User: The target is a bacterial pentapeptide repeat-containing protein: MSKFKEGPLVLMLRDGEVEQFNASTRKTETLDLSNANLRGADLRHVDLHKADLRGAYCHSADLRGVDLSQANLEGASFHRARVSGAYFPANVPGEEIKMSLELGTRIRCRPA

The starting antibody Fv, numbered sequentially along each chain, is: VH: EVQLLESGGGLVQPGGSLRLTCATSGFTSDNYLLSWVRQAPGKGLEWVSSYINEGSATYYADSVKGRFTISRDNSKSTLSLHMNSLRAEDSALYFCAKLDYSDGIRIGFGSWGQGTLVTVSS VL: DIQMTQSPSTLSASVGDRVTITCRASQSISTKLAWYQQKPGKAPKLLIYTASTLQSGVPSRFSGSGSGTEFTLTISSLQPDDFATYYCQHVSVSINTFGQGTKVEIK

This is the structural model for those sequences.
Amino acid sequence: MSKFKEGPLVLMLRDGEVEQFNASTRKTETLDLSNANLRGADLRHVDLHKADLRGAYCHSADLRGVDLSQANLEGASFHRARVSGAYFPANVPGEEIKMSLELGTRIRCRPA
Amino acid sequence: EVQLLESGGGLVQPGGSLRLTCATSGFTSDNYLLSWVRQAPGKGLEWVSSYINEGSATYYADSVKGRFTISRDNSKSTLSLHMNSLRAEDSALYFCAKLDYSDGIRIGFGSWGQGTLVTVSS
Amino acid sequence: DIQMTQSPSTLSASVGDRVTITCRASQSISTKLAWYQQKPGKAPKLLIYTASTLQSGVPSRFSGSGSGTEFTLTISSLQPDDFATYYCQHVSVSINTFGQGTKVEIK
Repeated sequence: MSKFKEGPLVLMLRDGEVEQFNASTRKTETLDLSNANLRGADLRHVDLHKADLRGAYCHSADLRGVDLSQANLEGASFHRARVSGAYFPANVPGEEIKMSLELGTRIRCRPA
Repeated sequence: EVQLLESGGGLVQPGGSLRLTCATSGFTSDNYLLSWVRQAPGKGLEWVSSYINEGSATYYADSVKGRFTISRDNSKSTLSLHMNSLRAEDSALYFCAKLDYSDGIRIGFGSWGQGTLVTVSS
Repeated sequence: DIQMTQSPSTLSASVGDRVTITCRASQSISTKLAWYQQKPGKAPKLLIYTASTLQSGVPSRFSGSGSGTEFTLTISSLQPDDFATYYCQHVSVSINTFGQGTKVEIK
């Protein structure tokens, strides 16, 4: 297994401290959540639109309605995540998303 | 080895200002949280402020909001607490401390400095 | 904000006694609680984290229990080195709260 990112921001997300997380990251140009363990996290109101989620583990996470259109999802996994109404980046094919949701595969983004 | 060394305490009049500094070393990760915790003479511990290096986020106890500012200078490896509008109840020994965590678990403040004394008196 | 209330405020005990200190949170904090020992003129020392896990190097006579809103620190057989003030703390990456402390004094 890959070593997960640790830190105060990931702890906030795992504990559901969404308002504190958003306030803490409001001024951040790029949000580094690469390799974050977000299993089971309720991410619905979290501002992730420019997040670096490379290699993030989003198993069973709740991402309904979340704007990921500018996020970097290379290598992220969404096994059993809830994603209805989410906006995915244009460089991630629907088939990659479906496979990740059903089988836990790591997302492969199309080259720019 | 994590090391924390506070300085900048002293005697100041009510309404005055003071800048505390904590020299930091021995960090193994850029994902750290540093805090100021104070203790008035003969009293208990009171958390004052925290700085999260990732995102440069800051938090304050209600008793100091609007008067104190925490900041970090990574090039000098220092944490600062700028204290304005000081009151008698701000008199305390001020500790610098580092929050430990592992595997997504909050451990607690495992590293502390020795403290620097602030006395607010006319 | 979460309030942490310790009892008793002061406790007199003899070497060899079993000592129990309680800490109550104003709302559930799960197991996000740490215990510290502090001696006069010194920085606090972390004893127990996640309510019940002993920090490395801490004697096994110290133990912690509880979850939710009620927590205890127990010293099974008090030693001369254990006369100190003990604090509980709700551990958070944002707003942290300490209990008011329990001073353990020689009887």

Model: Every structure and binding outcome here is a prediction from modelling, not a measurement.

User: What happens with heavy-chain Tyr59→Glu and Tyr101→Asp together?

Model: Tyr59, in CDR-H2, packs against target Met12 and hydrogen-bonds to target Ser24 and the Gln20 backbone. Tyr101, in CDR-H3, lies against target Glu6, Gly7, Pro8 and Leu11. The mutant is predicted to bind worse, and it yields no reliable bound structure. Carboxylates probably suit these partly nonpolar surfaces poorly, though neither mutation can be blamed individually. The starting design remains the incumbent.

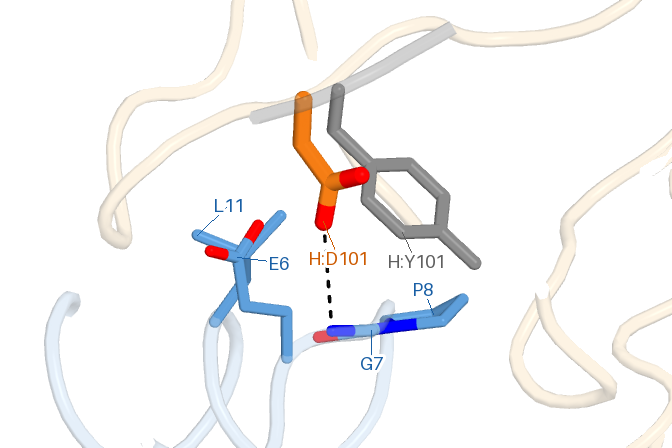
Heavy-chain Tyr101→Asp, with the old side chain in gray, the new one in orange, and target Glu6, Gly7, Pro8 and Leu11 in blue. Each close-up shows one of several predicted models, with close polar atoms joined by dashes; a bond that most other predictions lack is treated as absent in the text.

User: And heavy-chain Tyr101→Met alone?

Model: This replaces the same ring over target Glu6 to Leu11. Computed binding is about level, so the incumbent stays. Methionine keeps target Gly7, Pro8 and Leu11 but loses Glu6, while heavy-chain Arg106 gains a hydrogen bond to the target's Leu11 backbone. A flexible hydrophobic side chain can apparently stand in for the ring.

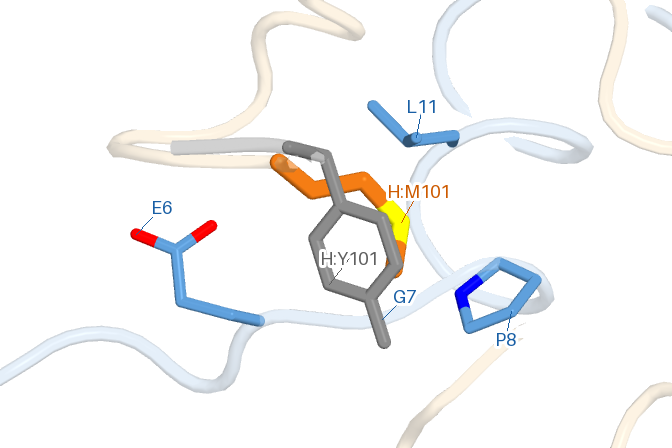
Heavy-chain Tyr101→Met beside target Glu6, Gly7, Pro8 and Leu11.

User: What does heavy-chain Asn53→Asp do?

Model: Asn53 sits in CDR-H2 without any consistent target contact. The modelled interaction is essentially unchanged, and the mutation is dropped. Aspartate finds no steady partner either, so its charge probably has little to act on.

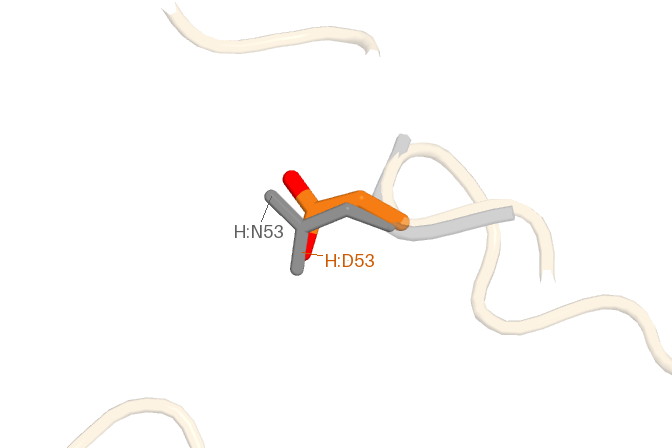
Heavy-chain Asn53→Asp, with no target residue near enough to show.

User: How about heavy-chain Tyr32→Ile?

Model: Tyr32, in CDR-H1, only grazes target Pro8. The mutant is predicted to bind about as well as the incumbent, which stays. Isoleucine is similarly peripheral, and heavy-chain Tyr59 loses its hydrogen bond to the target's Gln20 backbone at no evident cost.

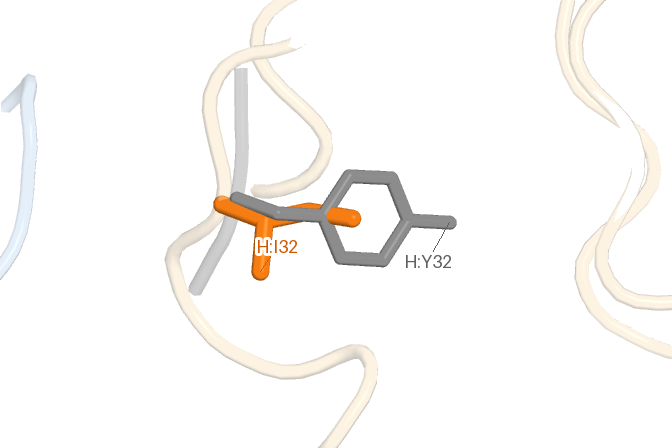
Heavy-chain Tyr32→Ile, with no target residue within drawing range.

User: What about heavy-chain Ala57→Ile?

Model: Ala57, in CDR-H2, rests its methyl group against Ser24 on a target helix. The mutation is expected to enhance affinity greatly, making this mutant the incumbent. Isoleucine still packs against target Ser24, although heavy-chain Tyr59 loses its contacts with target Met12 and the Gln20 backbone. The contacts alone don't explain so large a gain, but the branched side chain may fill space that alanine leaves empty.

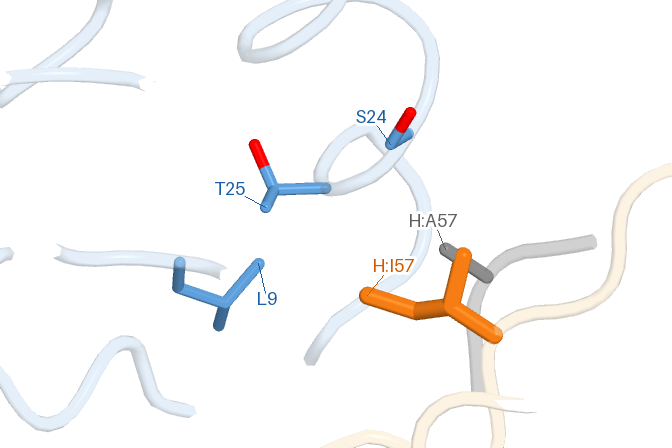
Heavy-chain Ala57→Ile near target Leu9, Ser24 and Thr25.

User: How does heavy-chain Ile52→Met fare?

Model: Ile52, also in CDR-H2, presses on target Pro8. Computed binding holds roughly steady, and isoleucine is retained. Methionine reaches target Leu9 as well as Pro8, and heavy-chain Glu54 is no longer near the like-charged target Asp32. However, heavy-chain Leu33 loses its packing on Pro8, so the gains and losses may cancel.

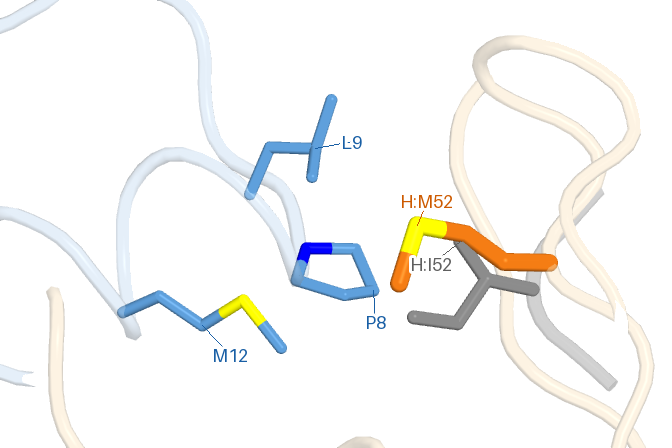
Heavy-chain Ile52→Met alongside target Pro8, Leu9 and Met12.

User: Suppose the mutation is heavy-chain Tyr59→Ala?

Model: In the incumbent, Tyr59 hydrogen-bonds to target Ser24. The modelled interaction gets weaker, so tyrosine stays. Alanine makes no lasting contact with the target, which suggests that the position needs the reach of the ring, its hydroxyl, or both.

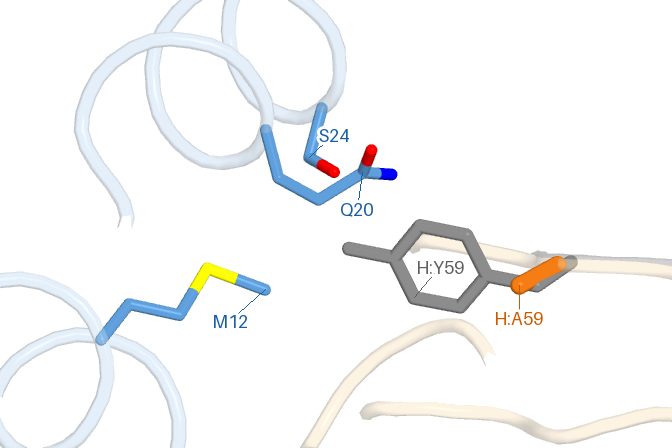
Heavy-chain Tyr59→Ala with target Met12, Gln20 and Ser24.

User: What comes of light-chain Val93→Ile?

Model: Val93, in CDR-L3, sits on a hydrophobic helix face formed by target Pro8, Leu11 and Met12. This mutant is predicted to bind better and becomes the incumbent, carrying heavy-chain Ile57 with it. Light-chain Ile93 touches the same residues, while heavy-chain Leu33 slips off Pro8. The extra carbon probably fills the patch more snugly while preserving valine's branched shape.

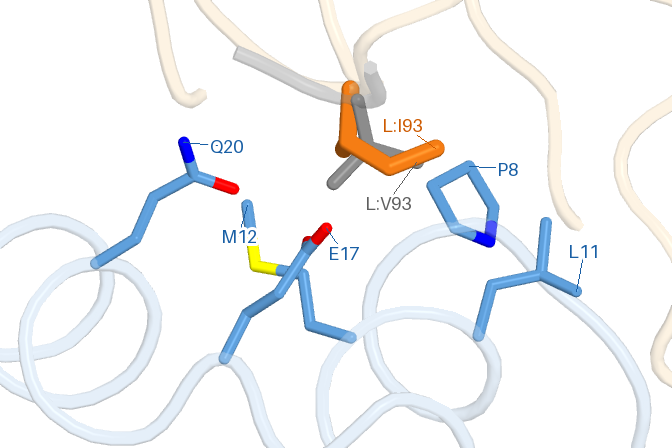
Light-chain Val93→Ile near target Pro8, Leu11, Met12, Glu17 and Gln20.

User: And heavy-chain Gly104→Asn?

Model: Gly104, in CDR-H3, makes a backbone hydrogen bond to target Glu6. Little change in affinity is expected, and the incumbent stands. Asparagine gives up that bond and leans against target Arg14 instead, apparently an even trade.

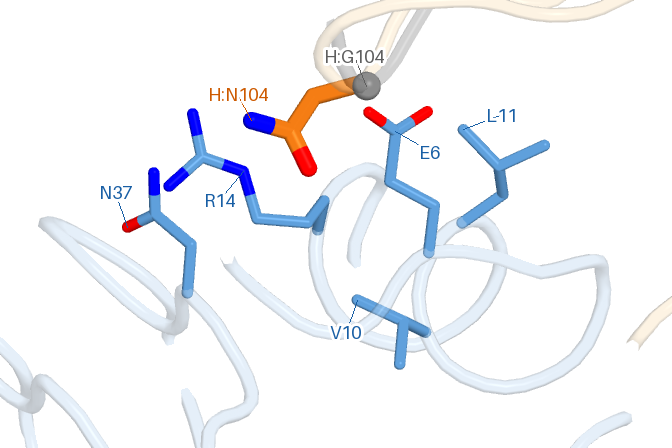
Heavy-chain Gly104→Asn with target residues including Glu6, Leu11 and Arg14.

User: What if heavy-chain Tyr59→Arg is paired with light-chain Ile93→Val?

Model: Heavy-chain Tyr59 both packs against and hydrogen-bonds to target Ser24, and light-chain Ile93 covers target Pro8, Leu11 and Met12. Computed binding goes down sharply, so neither mutation is kept. Arginine retains the hydrogen bond without the packing, valine touches the same patch as isoleucine, and light-chain Lys32 loses a salt bridge to target Glu17. Returning to valine undoes an earlier gain. The size of the drop suggests that losing the ring also hurts, though arginine is not tested alone.

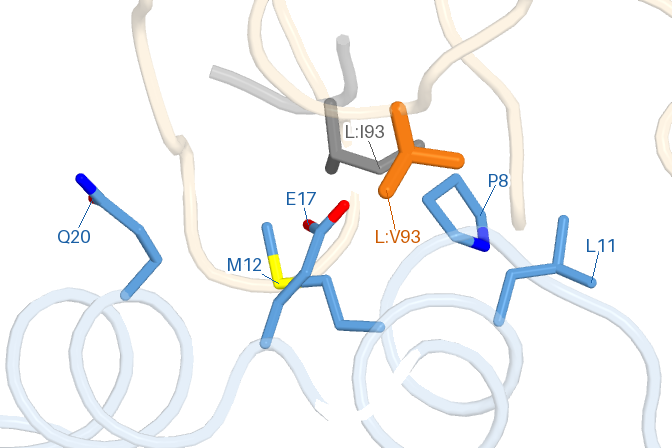
Light-chain Ile93→Val near target Pro8, Leu11, Met12, Glu17 and Gln20.

User: How do heavy-chain Ile57→Leu and Tyr101→Trp do together?

Model: In the incumbent, Ile57 touches target Leu9 as well as Ser24, and Tyr101 contacts target Glu6, Gly7 and Leu11. The pair is expected to reduce affinity and is discarded. Leucine keeps Ser24 but misses Leu9. Tryptophan adds target Pro8 to tyrosine's contacts, and heavy-chain Leu33 regains Pro8 too, so extra contacts are no guarantee of a gain. Leucine's different branching may fit less well, or tryptophan may be too bulky; this mutant cannot separate the two.

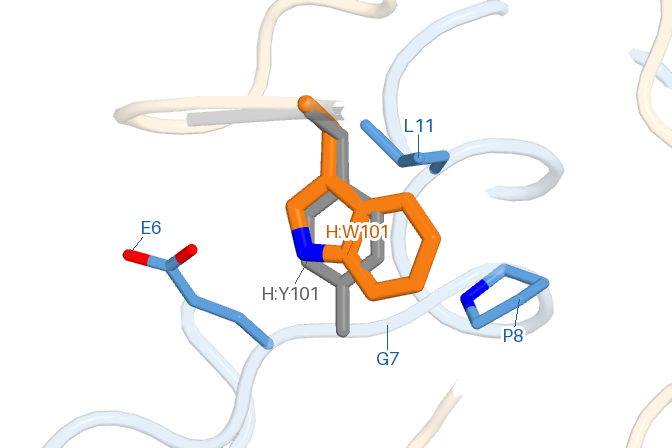
Heavy-chain Tyr101→Trp beside target Glu6, Gly7, Pro8 and Leu11.

User: What about heavy-chain Ile57→Ala with Arg106→Tyr?

Model: Ile57 spans target Leu9 and Ser24, while Arg106, in CDR-H3, forms salt bridges with target Asp15 and Glu17. The mutant is predicted to bind far worse, leaving the incumbent in place. No dependable bound structure emerges, so new contacts cannot be read. Restoring alanine reverses a large gain and could account for much of the drop, which leaves the effect of tyrosine unclear.

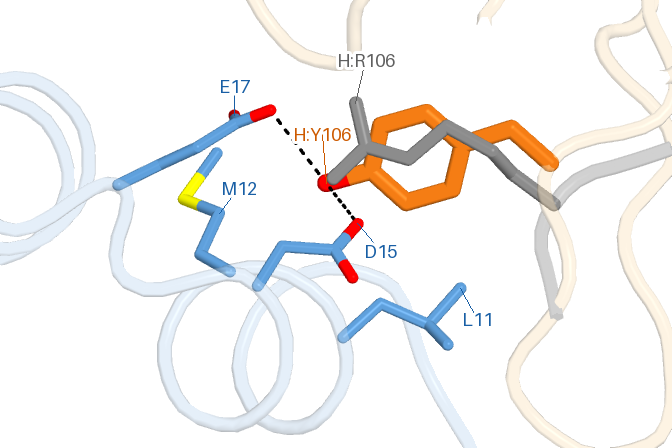
Heavy-chain Arg106→Tyr with target Leu11, Met12, Asp15 and Glu17.

User: What does light-chain Lys32→Gln change?

Model: Lys32, in CDR-L1, packs against target Asp15 and forms salt bridges with both it and Glu17. The modelled interaction stays about as strong, and lysine is kept. Glutamine only brushes those acidic residues. The salt bridges seem to add little overall, perhaps because water competes for the charges or because heavy-chain Arg106 already pairs with them.

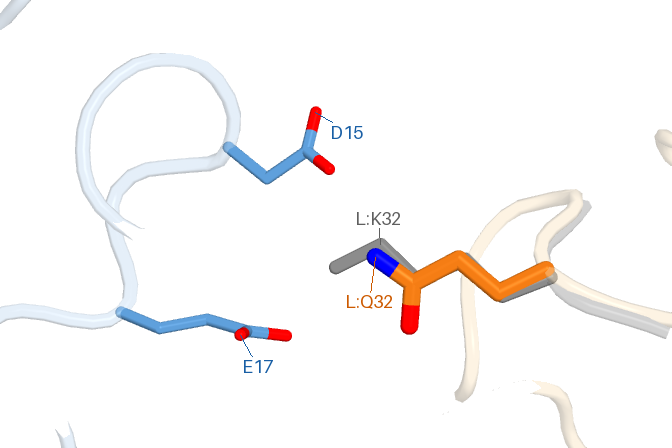
Light-chain Lys32→Gln near target Asp15 and Glu17.

User: And heavy-chain Gly55→Leu together with Arg106→Asn?

Model: Gly55, in CDR-H2, scarcely reaches target Thr28, and Arg106 has its salt bridges to target Asp15 and Glu17. Computed binding goes up, and this mutant becomes the incumbent. Leucine packs against target Leu9 and Thr28, whereas asparagine only skims target Leu11 and Asp15. Heavy-chain Leu33 returns to target Pro8. Light-chain Lys32 loses its salt bridge to target Glu17 but hydrogen-bonds to the Asp15 backbone, and light-chain Ser92 gains a hydrogen bond to Glu17. The new hydrophobic packing is a plausible cause, as are the rearranged polar contacts, but neither mutation is tested alone.

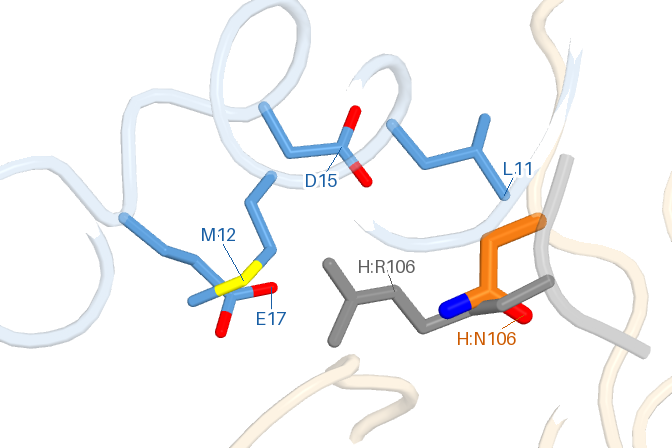
Heavy-chain Arg106→Asn with target Leu11, Met12, Asp15 and Glu17.

User: Which design comes out best overall?

Model: That latest incumbent, which carries heavy-chain Gly55→Leu, Ala57→Ile and Arg106→Asn, plus light-chain Val93→Ile. It is predicted to bind far better than the starting design, with a confidently modelled interface.

Its sequence is: VH: EVQLLESGGGLVQPGGSLRLTCATSGFTSDNYLLSWVRQAPGKGLEWVSSYINELSITYYADSVKGRFTISRDNSKSTLSLHMNSLRAEDSALYFCAKLDYSDGINIGFGSWGQGTLVTVSS VL: DIQMTQSPSTLSASVGDRVTITCRASQSISTKLAWYQQKPGKAPKLLIYTASTLQSGVPSRFSGSGSGTEFTLTISSLQPDDFATYYCQHVSISINTFGQGTKVEIK

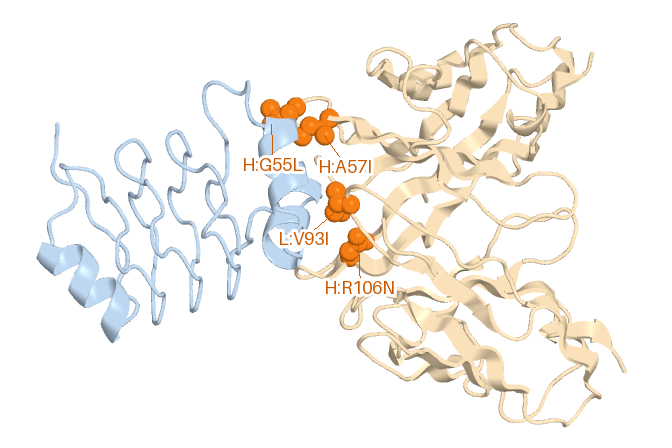
The whole final complex, with the target in pale blue, the antibody in pale orange and side chains that differ from the start as orange spheres.

User: So what does this target want from a binder?

Model: The predictions favor well-fitted hydrophobic side chains against the target's Pro8 to Met12 helix and around Ser24. The clearest cases are isoleucine at heavy-chain 57, against target Leu9 and Ser24, and at light-chain 93, against target Pro8, Leu11 and Met12. Heavy-chain Leu55 extends that packing to target Thr28, though its benefit is seen only alongside Asn106.

Heavy-chain 59 does best as tyrosine, offering target Ser24 both a ring and a hydroxyl. Heavy-chain 101 accepts tyrosine or methionine over target Gly7 and Leu11, and heavy-chain 52 accepts isoleucine or methionine on target Pro8.

Around target Asp15 and Glu17, positive charge looks negotiable: either light-chain Lys32 or heavy-chain Arg106 can be absent without a predicted loss overall. In the final model, light-chain Ser92, Ile93 and Ser94 hold Glu17 through side-chain and backbone hydrogen bonds.

The predictions argue against shrinking heavy-chain 57 or 59 to alanine, or light-chain 93 to valine. Acidic residues at heavy-chain 59 and 101, Leu57 with Trp101, and Arg59 with light-chain Val93 are also disfavored, although that evidence applies only to each pair.